The target is a protease-like protein from Bacillaceae.

Target sequence, possibly a single domain of the protein: MKKPELLVTPQSLEHIKALLEAGADAFVIGEQQFGLRLAGEFSVDEVEEATKLIHAAGKKVYVAVNALFHNEKLEALADYLKDMQRIGVDRLIYGRPSSINYSS

Starting nanobody (VHH), numbered sequentially along the chain: EVQLVESGGGLVQAGGSLRLSCAASGSIFNIFLAGWYRQAPGKQRVVVASINSGGVTEYSNSVKGRFTISRDNAKNTVYLQMNSLKPEDTAVYYCWLFTEPAGEYWGQGTQVTVSS

Computed backbone of the complex, before any changes:
Amino acid sequence: MKKPELLVTPQSLEHIKALLEAGADAFVIGEQQFGLRLAGEFSVDEVEEATKLIHAAGKKVYVAVNALFHNEKLEALADYLKDMQRIGVDRLIYGRPSSINYSS
Amino acid sequence: EVQLVESGGGLVQAGGSLRLSCAASGSIFNIFLAGWYRQAPGKQRVVVASINSGGVTEYSNSVKGRFTISRDNAKNTVYLQMNSLKPEDTAVYYCWLFTEPAGEYWGQGTQVTVSS
């Protein structure tokens, strides 16, 4: 029987540690200028730290990229996406996964 | 590896239309974000249109209402329909794709020239 993925939106690196202990499976993080409905603001360096911590626990990191763009942001977005790829986040998403099964 | 093949550029009179195509080949199956940039002589390269994997589009103010970006996922192709062309639209147009997991790709550029 397949258990639903527990997907969370952490507020900080310290919150990630608590959520890992609580059994979270995947974490949606990133800079709020590029991602809607993020609970916290994670700089590129903080995404990198978070990814190391989460991957050490065998869990997944998703980076949300779903804020509206203007020309002024698109070059910054390209650099940001290259950084996420370098860091090795598990997925880039334009929103929450459509099939949310369970979240407690 | 992924290669981008751009086509559809050329010379057109003001008021005319062109359709640019950017076909991706190779092992690309998940275009997360696609866009068209242009660079006019002596100017910086700027983005004119983008489309994400959910189909949400954005346009620069200078082309809004005249240009339409679209994508055909079955063909791994991104299009730019350019209507009501103006001499100010004269530029080299570049296709840009960001894919998972492979990353960023640029086309070689295609010249669009709009004569008065």
């Amino acid at each position: 029987m397949k258990k639903p993925e527990l997907l969370v939106t952490p507020q900080s690196l310290e919150h990630i540690k608590a959520l890992l202990e609580a059994g979270a499976d995947a974490f949606v993080i990133g800079e709020q200028q590029f991602g809607l409905r993020l609970a916290g603001e994670f700089s590129v360096d903080e995404v990198e730290e978070a990814t190391k911590l989460i991957h050490a626990a065998g869990k997944k990191v998703y980076v949300a990229v779903n804020a509206l763009f203007h020309n002024e942001k698109l070059e910054a977005l390209a650099d940001y996406l290259k950084d996420m790829q370098r860091i090795g986040v598990d997925r880039l998403i334009y929103g929450r996964p459509s099939s949310i099964n369970y979240s407690s | 590896e992924v290669q981008l093949v751009e086509s559809g550029g050329g010379l057109v009179q003001a008021g005319g239309s062109l359709r640019l195509s950017c076909a991706a080949s190779g092992s690309i199956f998940n275009i997360f974000l696609a866009g068209w940039y242009r660079q006019a002589p002596g100017k910086q390269r700027v983005v004119v249109a983008s489309i994400n994997s959910g189909g949400v589009t954005e346009y620069s103010n200078s082309v809004k209402g005249r240009f339409t970006i679209s994508r055909d996922n079955a063909k791994n192709t991104v299009y730019l329909q350019m209507n009501s062309l103006k001499p100010e639209d004269t530029a080299v147009y570049y296709c840009w794709l960001f894919t998972e997991p492979a990353g960023e790709y640029w086309g070689q550029g295609t010249q669009v020239t709009v004569s008065s």

All structures and effects described here come from a structure prediction model rather than from measurement, and real binding may differ.

G103E leaves predicted affinity about where it was. The binder's G103, in CDR3, only grazes the target's Q85, so there is little direct contact to lose. The mutant cannot be placed on the target with confidence, which leaves it unclear whether the glutamate finds a partner. The starting design remains the parent sequence.

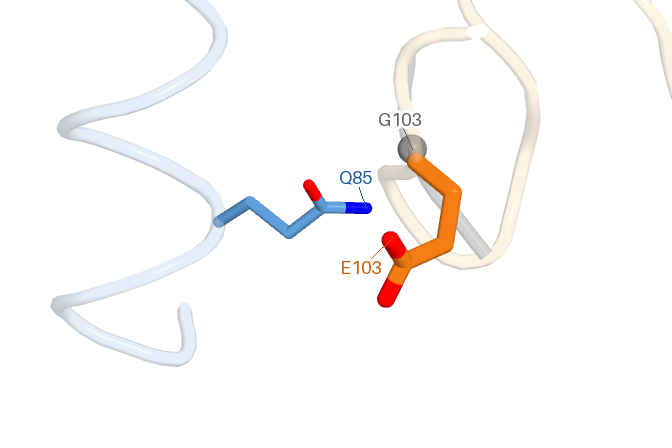
G103E near the target's Q85, with the mutant laid onto the earlier design's pose; in the close-ups the old side chain is gray, the new one orange and target residues blue. Dashes in these pictures mark polar contacts in a single prediction; some don't hold up in repeat predictions, and the text doesn't count them.

F32Y+G103P is a poorer predicted binder. In the parent sequence, F32 of CDR1 rests on the target's V65, L92 and I93, a hydrophobic patch where a tyrosine hydroxyl might struggle to find a hydrogen bond. Proline at binder position 103 also restricts a backbone that glycine left flexible. Either could be responsible, and the mutant has no reliable pose to tell them apart. Both mutations are dropped.

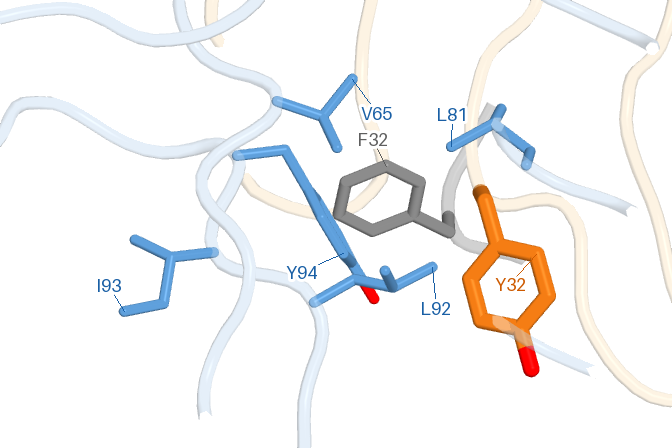
F32Y with the target's V65, L81, L92, I93 and Y94.

With G54D+F98Y, predicted binding is weaker. The binder's F98, in CDR3, lies against the target's L81, K82 and L92, while G54 of CDR2 just brushes the target's Y94. The mutations put a hydroxyl near the leucines and a charge near an aromatic ring, and either may be costly to shield from water. This is inference, since the mutant's placement is uncertain. The parent sequence stays.

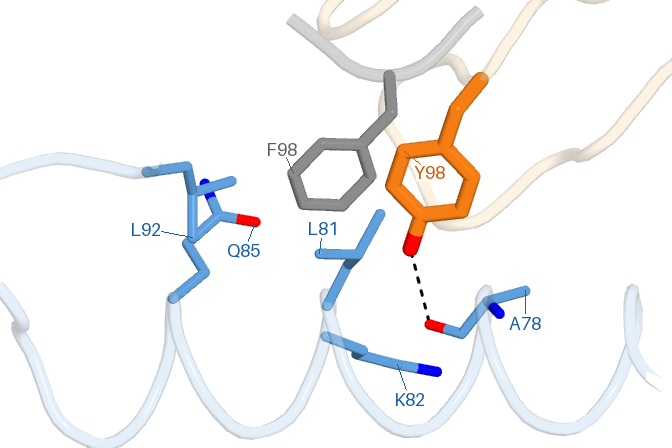
F98Y with the target's A78, L81, K82, Q85 and L92.

G54V+Y59E raises predicted affinity. Where glycine hardly reached the target's Y94, the binder's V54 now packs against it, a natural pairing of a small hydrophobic side chain with an aromatic ring. Also in CDR2, Y59 had no consistent contact, and E59 comes only lightly against the target's N71. Other binder residues gain as well: F32 reaches the target's L81, L33 meets its L74, and S50 hydrogen bonds to its N71. The valine offers the more obvious explanation, but the two mutations are not tested separately. This mutant becomes the parent sequence.

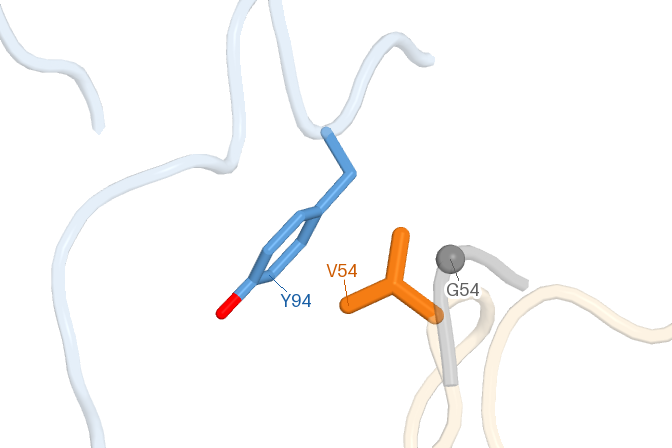
G54V beside the target's Y94.

Predicted affinity falls with S50T+V54M. Both mutations alter CDR2 residues that have just gained contacts, S50 with the target's N71 and V54 with its Y94. Threonine keeps the hydroxyl but adds a methyl group that may disturb the hydrogen bond, and methionine is longer and more flexible than valine. The model gives no dependable pose, so neither can be singled out. S50 and V54 are retained.

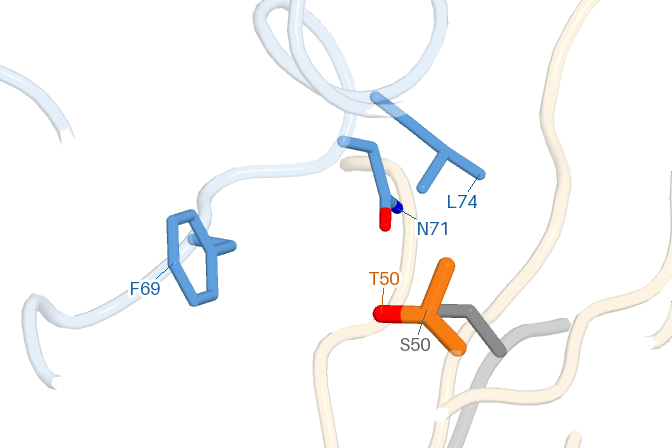
S50T with the target's F69, N71 and L74.

E58Q weakens predicted binding. The binder's E58, in CDR2, sits against the target's H70 and N71. Its backbone hydrogen bonds to N71, and its side chain bonds to the backbone of that same residue. Glutamine is nearly the same size but neutral, so a plausible reading is that the charged carboxylate is the better acceptor for this loop. The mutant's own contacts are unresolved, and E58 stays.

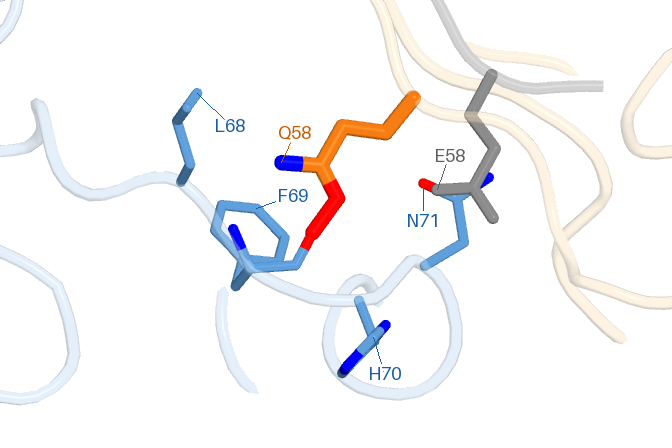
E58Q with the target's L68, F69, H70 and N71.

W96E+E100L is a much poorer predicted binder. In the parent's CDR3, W96 covers the target's A78, while E100 forms a salt bridge with the target's R91 and both packs against L92 and hydrogen bonds to its backbone. The mutant puts a charge where a large ring met a nonpolar residue, and a hydrocarbon where a carboxylate made polar bonds. Both look like mismatches, although their shares of the loss are unknown and no trustworthy pose emerges. Neither is kept.

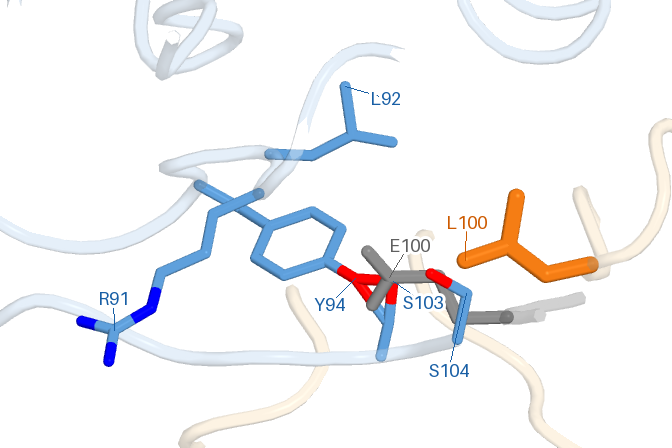
E100L with the target's R91, L92, Y94, S103 and S104.

Predicted affinity drops sharply for F32K+G103N. In the current parent sequence, the binder's F32 is nestled among the target's V65, L81, L92, I93 and Y94. Lysine would bring a positive charge into that largely hydrophobic site and give up the broad face of the ring. This seems a likelier cause than asparagine at binder position 103, which only skims the target's Q85, but the mutations come together and the model cannot settle on a pose. The mutant is set aside.

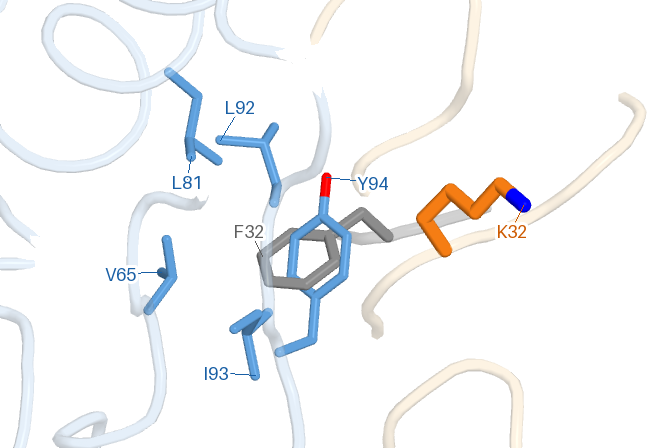
F32K with the target's V65, L81, L92, I93 and Y94.

F98I+E104D gives weaker predicted binding. Both of these CDR3 residues normally touch the target's K82: F98 packs along it and the target's L81 and L92, and E104 lies against it and forms a salt bridge. The replacements preserve hydrophobicity and charge, respectively, but have less reach and may fall short of their partners. With the mutant's position in doubt, that remains a guess. The parent sequence is unchanged.

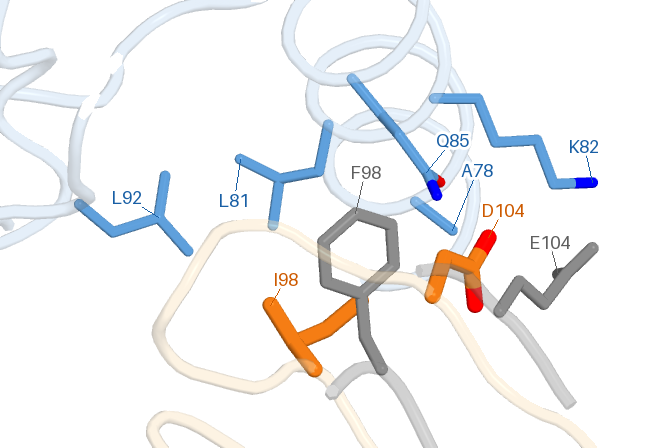
F98I+E104D with the target's A78, L81, K82, Q85 and L92.

F98L on its own makes predicted binding far weaker. Here the loss can be assigned to one position, although the mutant again lacks a credible pose. Leucine is hydrophobic too, so that property alone appears insufficient. The size and flat shape of the binder's F98 are probably what let it span the target's L81, K82 and L92. Phenylalanine stays.

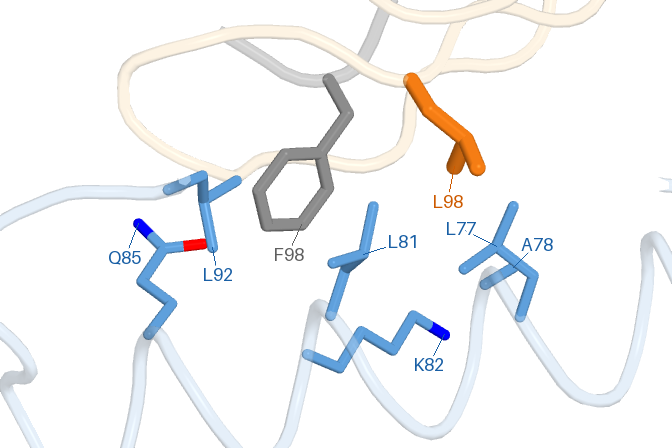
F98L with the target's L77, A78, L81, K82, Q85 and L92.

With E100D, predicted affinity rises. The binder's D100 keeps what glutamate had, namely the salt bridge to the target's R91, the packing on L92 and the hydrogen bond to the L92 backbone, and it now packs against R91 as well. The shorter side chain may hold the same charge in a snugger fit. Contacts shift around it: the binder's W96 gains the target's L74, and A102 gains Q85 and L92. Meanwhile the binder's F32 loses L81, F98 loses L92, and P101 gives up a backbone hydrogen bond to Q85. The benefit may therefore involve a resettling of the loop. D100 is carried forward.

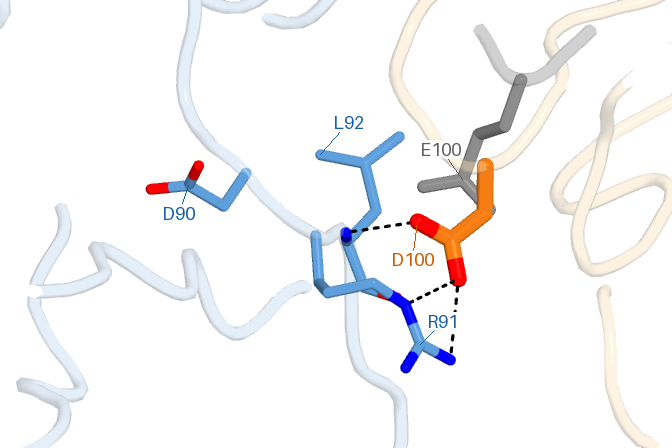
E100D with the target's D90, R91 and L92.

A102P is a better predicted binder. Alanine at this CDR3 position lies against the target's Q85 and L92, and proline keeps both while extending to the target's M84 and V89. Its ring supplies more nonpolar surface for this mostly hydrophobic spot, and may also stiffen the loop in a suitable shape. The mutation joins the parent sequence.

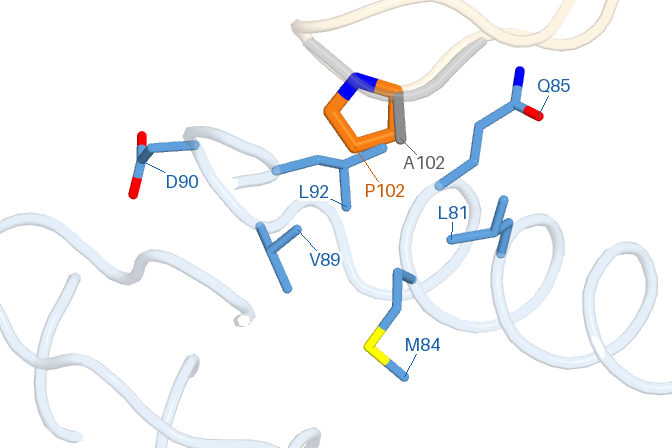
A102P with the target's L81, M84, Q85, V89, D90 and L92.

N30S makes no appreciable difference to predicted binding. Neither asparagine nor serine at this position in the binder's CDR1 holds a lasting contact with the target, so exchanging one small polar residue for another has little to act on. N30 is left in place.

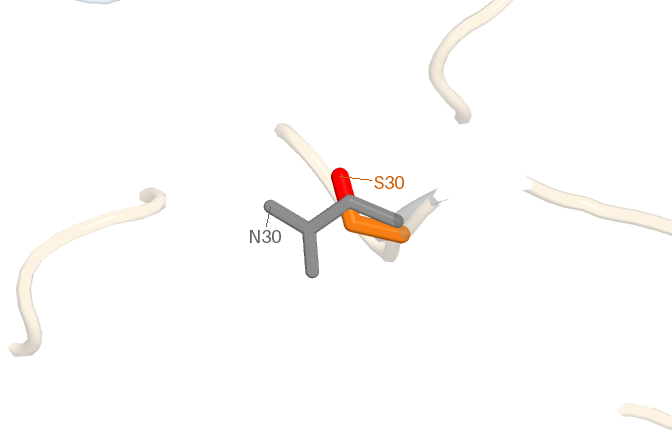
N30S, with no target residue close enough to be drawn.

For F29E+F98V, predicted affinity falls steeply. The binder's F29, in CDR1, leans on the target's R91, and E29 loses that contact without forming a salt bridge, despite the opposite charges. In the parent sequence the binder's F98 once again spans the target's L81, K82 and L92, whereas V98 reaches only L81. That shrunken footprint agrees with the result for F98L, though F29E may add to the loss. Both mutations are discarded.

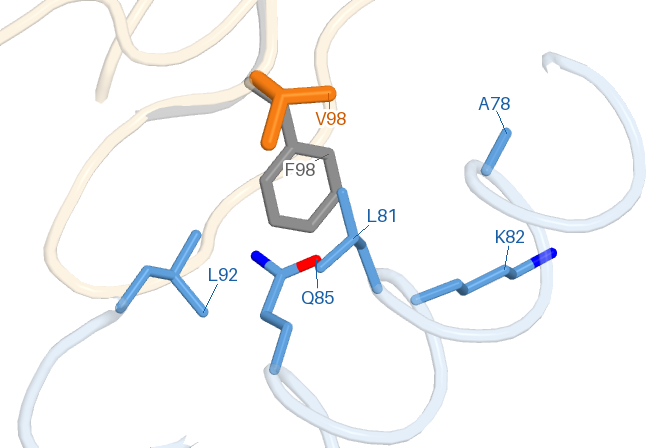
F98V with the target's A78, L81, K82, Q85 and L92.

E59Q+G103K has about the same predicted affinity as the parent sequence. The binder's Q59 loses the faint contact that E59 had with the target's N71, while K103 packs against the target's Q85, which glycine scarcely met. Elsewhere, the binder's F32 gains the target's L81 and a backbone hydrogen bond to Y94, and S53 also meets Y94. The binder's V47 slips off the target's N71, and W96 off L74. These gains and losses may simply cancel, and the mutant is not adopted.

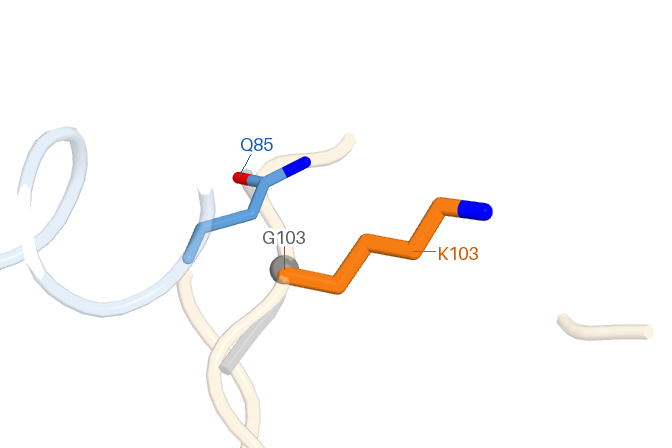
G103K beside the target's Q85.

Predicted binding is stronger with P101S+G103E. Both CDR3 positions remain marginal: the binder's S101 grazes the target's V89 and D90, where proline grazed D90, and E103 touches Q85 as lightly as glycine did. The binder's D100 trades its side-chain hydrogen bond to the target's L92 backbone for one between the two backbones, while the binder's F29 loses the target's R91 and L33 loses L74. These contacts do not clearly explain the gain, though a change in loop shape is possible. G103E alone was neutral, but in a different background, so P101S cannot be given sole credit. Both are kept.

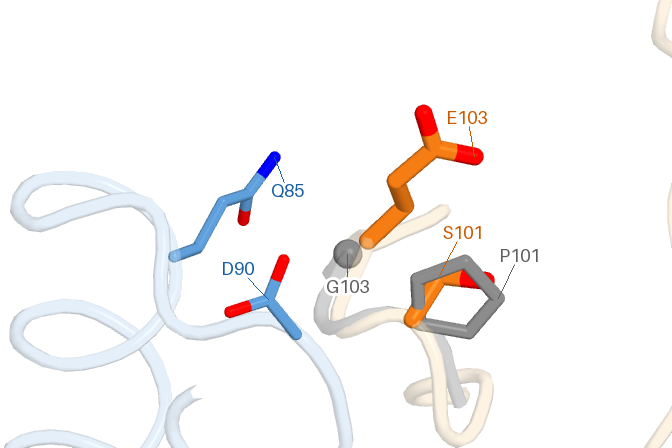
P101S+G103E with the target's Q85 and D90.

The best design overall carries G54V+Y59E+E100D+P101S+A102P+G103E. It is a far better predicted binder than the starting nanobody, with moderate confidence in the modelled interface.

Final sequence: EVQLVESGGGLVQAGGSLRLSCAASGSIFNIFLAGWYRQAPGKQRVVVASINSVGVTEESNSVKGRFTISRDNAKNTVYLQMNSLKPEDTAVYYCWLFTDSPEEYWGQGTQVTVSS

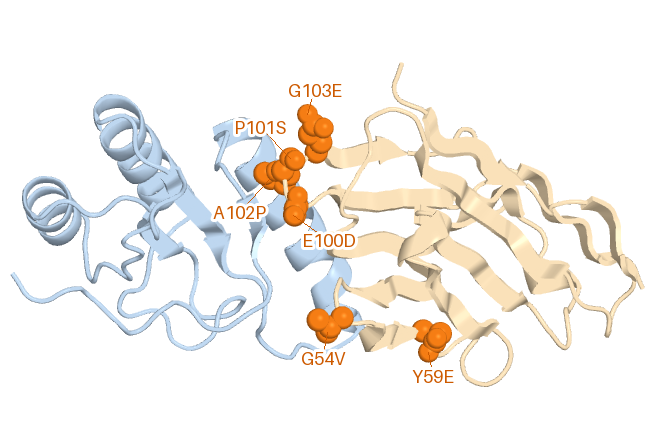
The final complex, with the target pale blue, the binder pale orange and the side chains that differ from the start as orange spheres.

For this target, the predictions favor a hydrophobic core with a few well-placed acidic residues. Phenylalanine suits binder position 32, on the target's V65, L92, I93 and Y94, and position 98, on its L81 and K82. The binder's L33, V47 and W96 cover the target's helical L74, L77, A78 and L81. Compact nonpolar residues extend this surface, with valine at binder position 54 on the target's Y94 and proline at 102 against its M84, Q85, V89 and L92. Among the acids, the model prefers aspartate at binder position 100, paired with the target's R91, and glutamate at 58, bonded to the backbone of the target's N71. The binder's E104 is retained against the target's K82. Binder positions 30, 59 and 103 appear more tolerant, and serine at 101 is favored in combination with E103.

The clearest things to avoid, on these predictions, are a smaller aliphatic residue at binder position 98 and the loss of charge at 58. Charges at 32 or 96, tyrosine at 32 or 98, and a nonpolar residue at 100 also look unfavorable, though each appears only alongside another mutation.